Reading an antibody interface with a bacterial ribosome-associated protein

An arginine sits in a loop of our target, with a lysine on either side, and side chains from both antibody chains gather around it. The target is a bacterial ribosome-associated protein, and the binder is an antibody Fv.

Here is the target: MPPRSPIPQPVIVRAVPIELCQFLKFGGLTGTGGEAKQVISQGLVTLNGTVETQKRKKLLAGDQVTYDGKTLVVALA

And here is the starting design: VH: QVQLVQSGAEVKKPGASVKVSCKASGYTFTDHDLNWMRQAPGQGLEWMGWIDPSNGEKTYADKFQGRVTFTLDTSISTAYMELSRLRSDDTAVYYCAREEDEETWSDIIDIWGQGTLVTVSS VL: DVVMTQSPLSLPVTLGQPASISCRSSQSLVLGEDLTFLHWYLQKPGQSPQLLIYEVSNRYSGVPDRFSGSGSGTDFTLKISRVEAEDVGVYYCMQNLQDPYTFGQGTKLEIK

Computed backbone of the complex, before any changes:
Amino acid sequence: MPPRSPIPQPVIVRAVPIELCQFLKFGGLTGTGGEAKQVISQGLVTLNGTVETQKRKKLLAGDQVTYDGKTLVVALA
Amino acid sequence: QVQLVQSGAEVKKPGASVKVSCKASGYTFTDHDLNWMRQAPGQGLEWMGWIDPSNGEKTYADKFQGRVTFTLDTSISTAYMELSRLRSDDTAVYYCAREEDEETWSDIIDIWGQGTLVTVSS
Amino acid sequence: DVVMTQSPLSLPVTLGQPASISCRSSQSLVLGEDLTFLHWYLQKPGQSPQLLIYEVSNRYSGVPDRFSGSGSGTDFTLKISRVEAEDVGVYYCMQNLQDPYTFGQGTKLEIK
């Protein structure tokens, strides 16, 4: 699969911190909470370039999450 | 039918520890996080933290950090909460409760155990 | 910590009449469009809490349609269109957007 553009796509949230699994769902990287939990626990998700396996890891504005070749960034409204 | 059944009431002296059990049935234990809450007599509800039965990931509310421990025995679909160095103001009903997070966005707490009264007195 | 403030704390109501309970949070409970982390629970006498309304306005399974929730941001309302005897108990609003999860002080609904 060809990689996505290296430019992170902002996902606007109205509050931080937000949990990693919530952000995957809210940003559309997964379809369900169960899917988000599974892919995080399997080590398929990176947070700021480092594999993150804690599904409820707290994210702040500017944090970048990568899964399945897509990178999203937490953007506070 | 989804159900959480907790262990029976306990009477403890200050300085002791208590361990409350919470047995799940009617659903796949490892699919849903469990929360622990308590309610002092005549008072409101206080959240103590959560645990993920699939991998043991957990969070304790800062107030209880260092005194509370959440553990699991997944072979019998049971979670445990242990509170140490008990004080009289730890007297409360302790609840376990399940999160529904497969279809909702907010990890709602939907099913509660019946509660376990822990009384701490000299 | 997010402080949840309910009013009134005591709510005597005549059977068949409407009831309304207010909940105010010290911070916005909105994460994004149409996602707000405000829920309502009922604790009937001698029982554990039960979920009534989640995410402001969604009735949980089995909850009668006389219960409705509304609000936005920091101001929320639970309404009962016609109070029945089985509605007696303490009502709590609750937020789980930020740790620690917090509950309102409770509103005790009684039949007068």

All the structures and binding outcomes are computational estimates, and none has been measured. Numbering runs sequentially along each chain. Binder residues carry VH or VL, and all others belong to the target. Each candidate makes one change to the current lead, initially the starting design, and only predicted improvements carry forward.

VH W50N versus the current lead is a tie in predicted binding. The tryptophan in CDR-H2 rests against target Arg56, and asparagine offers that arginine a hydrogen bond instead. One kind of contact seems to make up for the other.

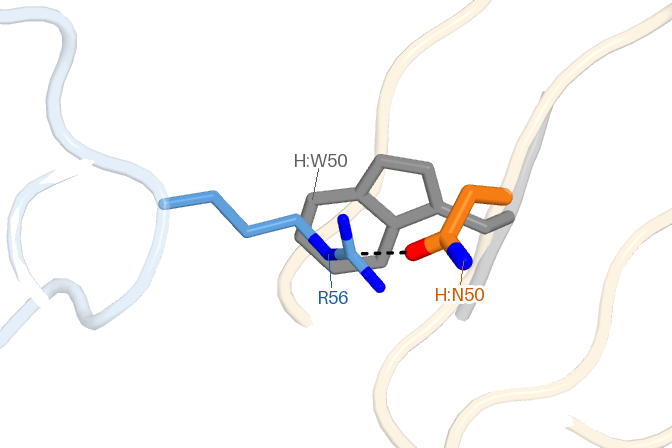
VH W50N beside target Arg56, with the old side chain in gray, the new one in orange and the target in blue. Each close-up shows one of several predicted models, with close polar atoms joined by dashes; the text goes by what most predictions agree on, which may be fewer bonds.

Consider VH P53L. Relative to the current lead, predicted affinity is neither raised nor lowered. Neither proline nor leucine keeps up any contact with the target from this CDR-H2 position.

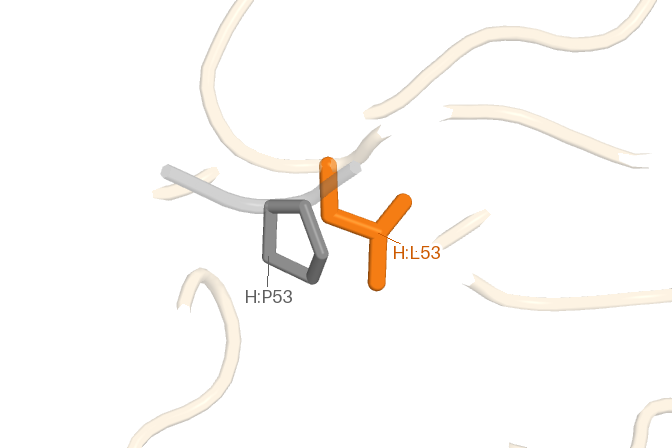
VH P53L, with no target residue near enough to draw.

As for VH W50Q, the candidate is expected to bind about as well as before. Glutamine lies against Arg56, as tryptophan does, and adds a hydrogen bond. Elsewhere, VH Asp101 gains packing and a backbone hydrogen bond with Gly33, and VH Asp107 pairs with Lys25, but VL Asp99 loses its salt bridge to Lys58. These shifts may cancel.

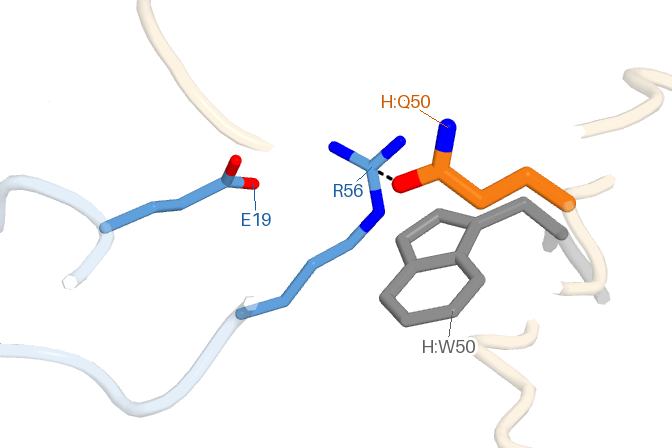
VH W50Q with target Glu19 and Arg56.

With VL G32I against the current lead, the predicted advantage goes to the candidate. Glycine in CDR-L1 only grazes Phe26, whereas isoleucine settles against it. Covering that aromatic surface with a hydrophobic side chain probably outweighs the loss of contact between VL Leu31 and Val13. This becomes the current lead.

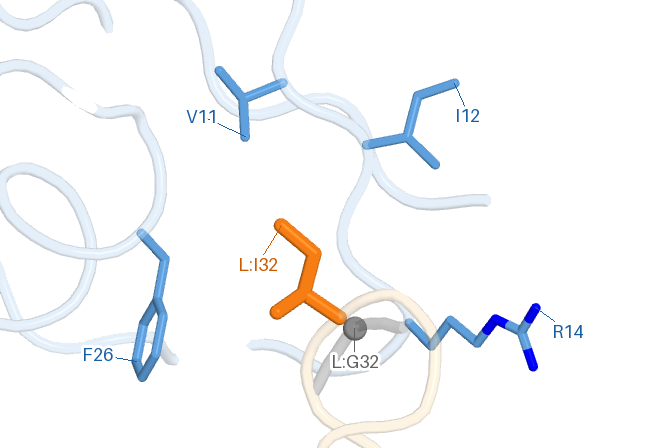
VL G32I with target Val11, Ile12, Arg14 and Phe26.

Consider VL Q98F. Modelled affinity stays about level. The CDR-L3 glutamine brushes Ala15, Val16 and Pro17, and phenylalanine makes firmer contact with Ala15. An alanine may offer too little surface to reward a large ring.

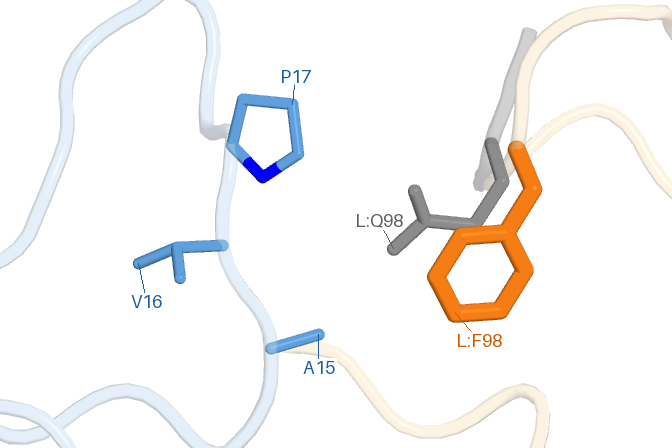
VL Q98F with target Ala15, Val16 and Pro17.

As for VH W105K, predicted binding ends up much the same. In CDR-H3, both tryptophan and lysine lean on Lys25 and Phe26. The hydrocarbon stretch of lysine can apparently stand in for the aromatic ring.

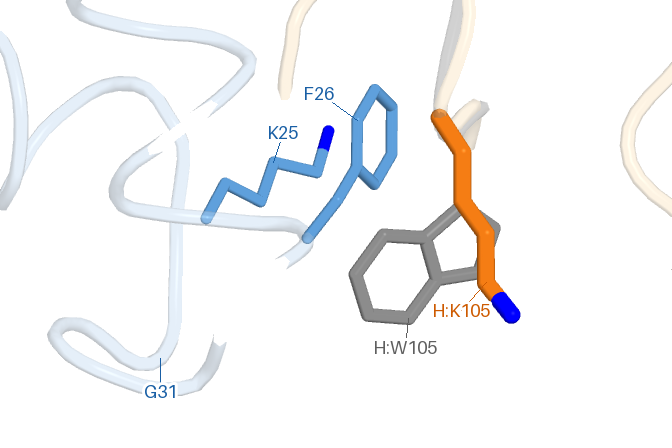
VH W105K with target Lys25, Phe26 and Gly31.

Between VL D99T and the current lead, the predicted advantage lies with the lead. This CDR-L3 aspartate forms a salt bridge with Lys58, although it also sits near the negative Glu19. Threonine removes that repulsion but offers Lys58 only a hydrogen bond, which suggests that the charge pair is worth more than the relief.

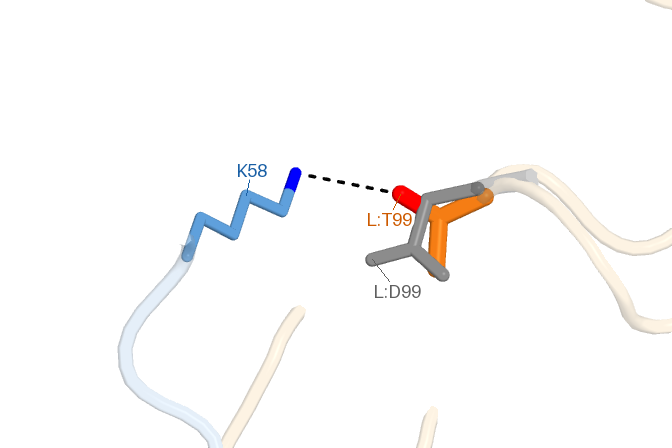
VL D99T with target Lys58.

Consider VH L34I. Computed affinity is essentially unchanged. Neither isomer engages the target steadily from this spot in CDR-H1, so there is little at the interface to gain or lose.

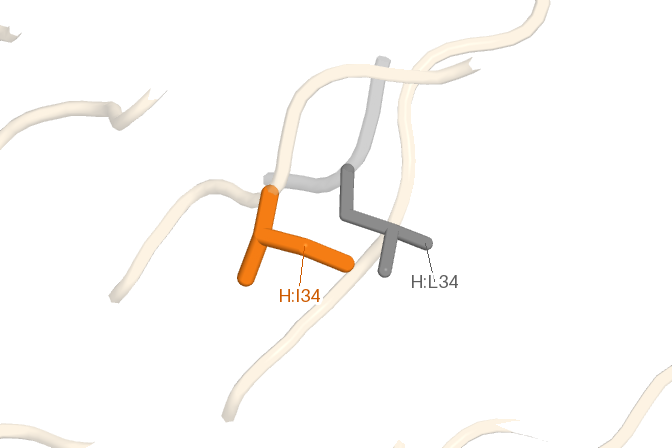
VH L34I, with no target residue within drawing range.

As for VL D99Q, the candidate is predicted to bind worse. Glutamine only skims Glu19 and Lys58, and the salt bridge is gone. Taken with threonine, this points to the negative charge as the useful feature, since polarity alone does not replace it.

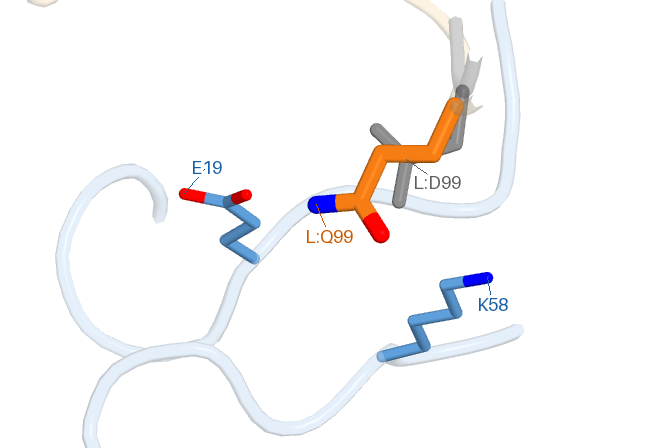
VL D99Q with target Glu19 and Lys58.

Set VH D52N against the current lead, and predicted binding favors the lead. The CDR-H2 aspartate both touches Lys55 and forms a salt bridge with it. Asparagine, nearly the same shape, keeps the contact without the charge, so the missing ion pair is the likely cost. A new hydrogen bond from the VH Trp105 backbone to Lys25 does not appear to repay it.

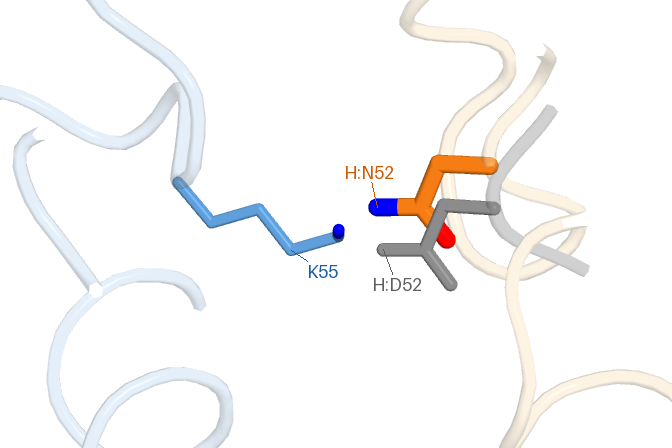
VH D52N with target Lys55.

Consider VL L35R. Expected affinity neither rises nor falls. The CDR-L1 leucine sits against Phe26, while arginine finds no lasting partner on the target. A salt bridge appears between VH Asp107 and Lys37, and may offset the lost packing.

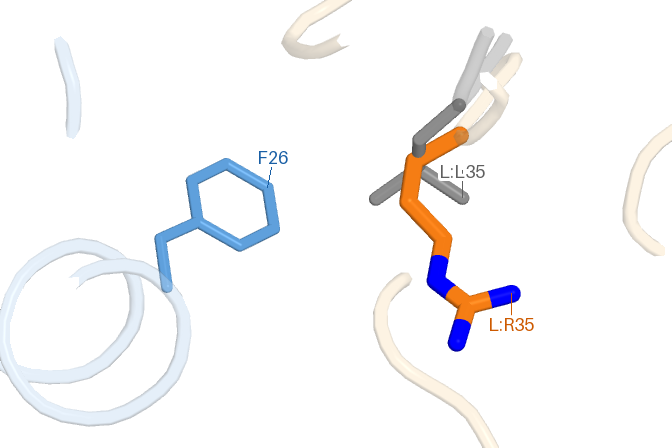
VL L35R with target Phe26.

As for VH D107N, the candidate is predicted to bind better. In the current lead, this CDR-H3 aspartate lies close to Glu19, acid facing acid. Asparagine drops the charge and hydrogen-bonds to that same glutamate, plausibly turning a repulsion into an attraction. Notice that the same substitution has the opposite outcome at VH position 52, where the partner is a lysine. We carry this change forward alongside VL G32I.

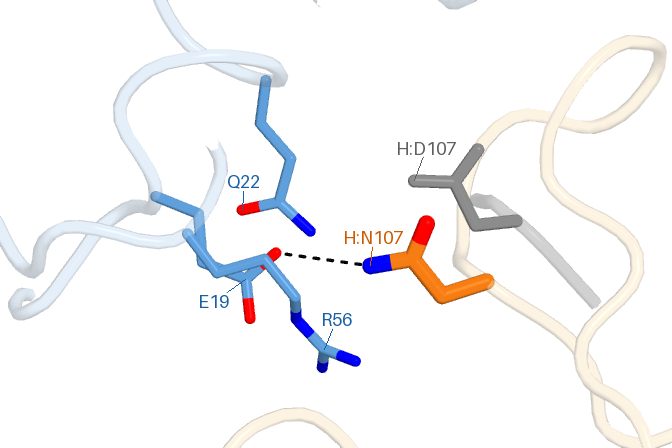
VH D107N with target Glu19, Gln22 and Arg56.

VH W105I versus the current lead gives the candidate the advantage in modelled binding. Tryptophan lies against Lys25 and Phe26, whereas isoleucine lies against Gln22 and Lys25 and hydrogen-bonds to Gln22 through its backbone. VH Glu102 also gains a backbone-to-backbone hydrogen bond with Gly34. Lysine here was a tie in an earlier lead, so simply removing the ring is unlikely to be the explanation. A compact, branched side chain may let the loop seat more closely. This change joins the current lead.

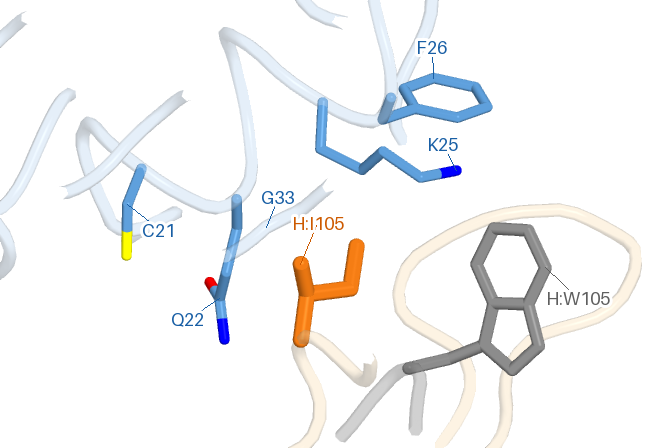
VH W105I with target Cys21, Gln22, Lys25, Phe26 and Gly33.

Consider VL V30N. Predicted affinity holds about steady. Valine in CDR-L1 rests on Arg14, while asparagine makes only glancing contact with Arg14 and Ala15. VL Leu97 picks up packing against Ala15, perhaps making up the difference.

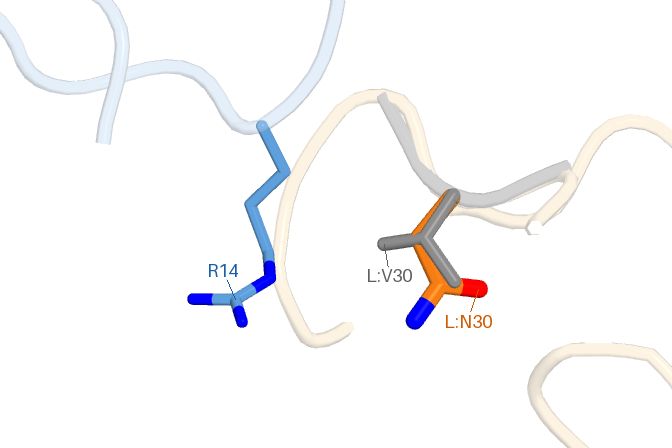
VL V30N with target Arg14.

As for VL I32V, the modelled candidate binds about as well as the current lead. Valine is a carbon smaller, yet it reaches Val13 and Phe26 just as isoleucine now does. Either branched hydrophobic residue seems to supply what glycine lacks.

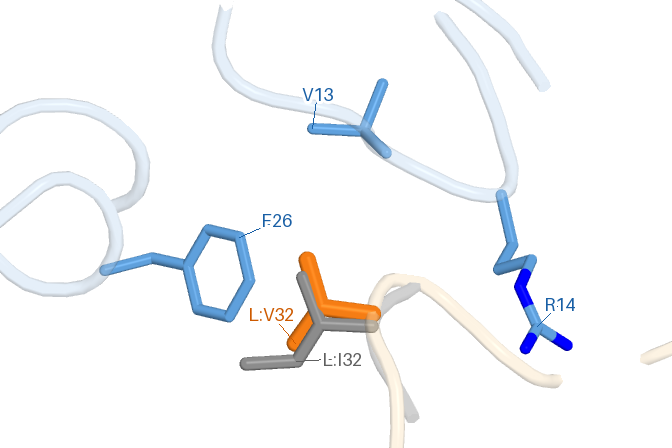
VL I32V with target Val13, Arg14 and Phe26.

Compare VH E99K with the current lead, and the lead has the predicted advantage. The CDR-H3 glutamate forms a salt bridge with Arg56, and lysine puts a positive charge beside that arginine instead. VH Glu57 also loses its hydrogen bond to the Lys55 backbone, VH Glu102 its bond to Gly34, and VH Asn107 its packing against Arg56, although the VH Asp31 backbone gains a bond to Lys37. The repulsion appears to unsettle the surrounding interface.

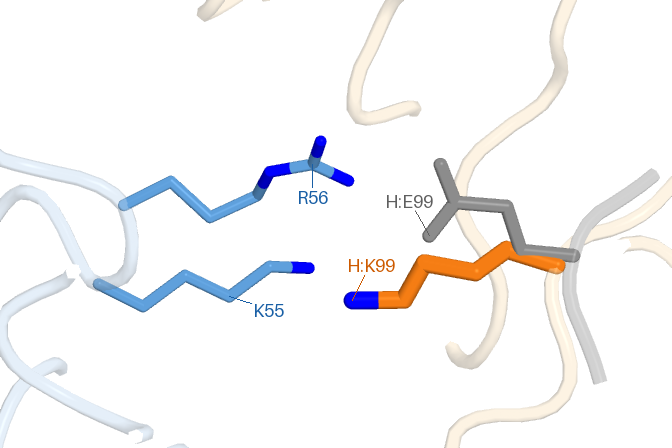
VH E99K with target Lys55 and Arg56.

Consider VH E57D. Computed affinity is neither raised nor lowered. The CDR-H2 glutamate touches Gln54 and Arg56 and hydrogen-bonds to the backbone of Lys55 and Arg56. The shorter aspartate keeps only the Gln54 contact, while VL Leu97 comes to rest on Ala15. The contacts do not really explain why those losses cost so little.

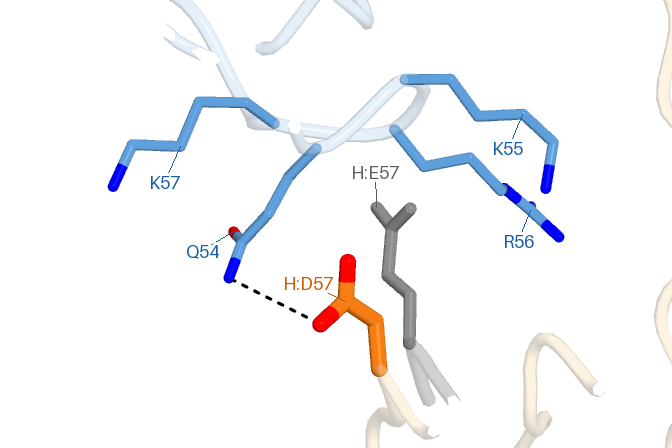
VH E57D with target Gln54, Lys55, Arg56 and Lys57.

The best design overall therefore combines VL G32I, VH D107N and VH W105I. It is predicted to bind far better than the starting design, and its interface is modelled with confidence.

Here is its sequence: VH: QVQLVQSGAEVKKPGASVKVSCKASGYTFTDHDLNWMRQAPGQGLEWMGWIDPSNGEKTYADKFQGRVTFTLDTSISTAYMELSRLRSDDTAVYYCAREEDEETISNIIDIWGQGTLVTVSS VL: DVVMTQSPLSLPVTLGQPASISCRSSQSLVLIEDLTFLHWYLQKPGQSPQLLIYEVSNRYSGVPDRFSGSGSGTDFTLKISRVEAEDVGVYYCMQNLQDPYTFGQGTKLEIK

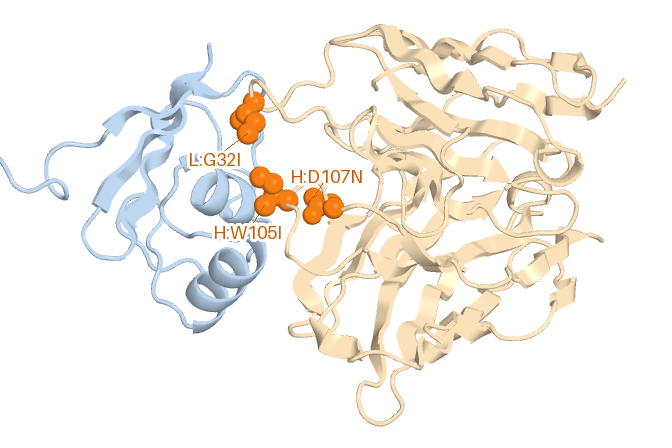
The whole complex, with the target in pale blue, the binder in pale orange and the side chains from VL G32I, VH D107N and VH W105I as orange spheres.

So what does this target want from a binder? Along its basic loop, the predictions favor acidic partners: VH Asp52 for Lys55, VH Glu99 for Arg56 and VL Asp99 for Lys58. VH Asp33 also pairs with Lys55 and Arg56, VL Tyr101 hydrogen-bonds to Arg56, and VL Leu31 holds the backbone of Arg14, though no candidate tests those positions. Beside Glu19, the preference is for a neutral hydrogen-bonding side chain, asparagine at VH 107.

For packing, the predictions favor branched hydrophobic residues: isoleucine or valine at VL 32 against Val13 and Phe26, and isoleucine at VH 105 against Gln22 and Lys25. VH 50 and 57 and VL 30, 35 and 98 tolerate the alternatives tried, with no predicted gain. What the predictions advise against is leaving VL 32 without a side chain, facing Glu19 with an acid at VH 107, and neutralizing or reversing the charges that VH 52, VH 99 and VL 99 bring to the basic loop.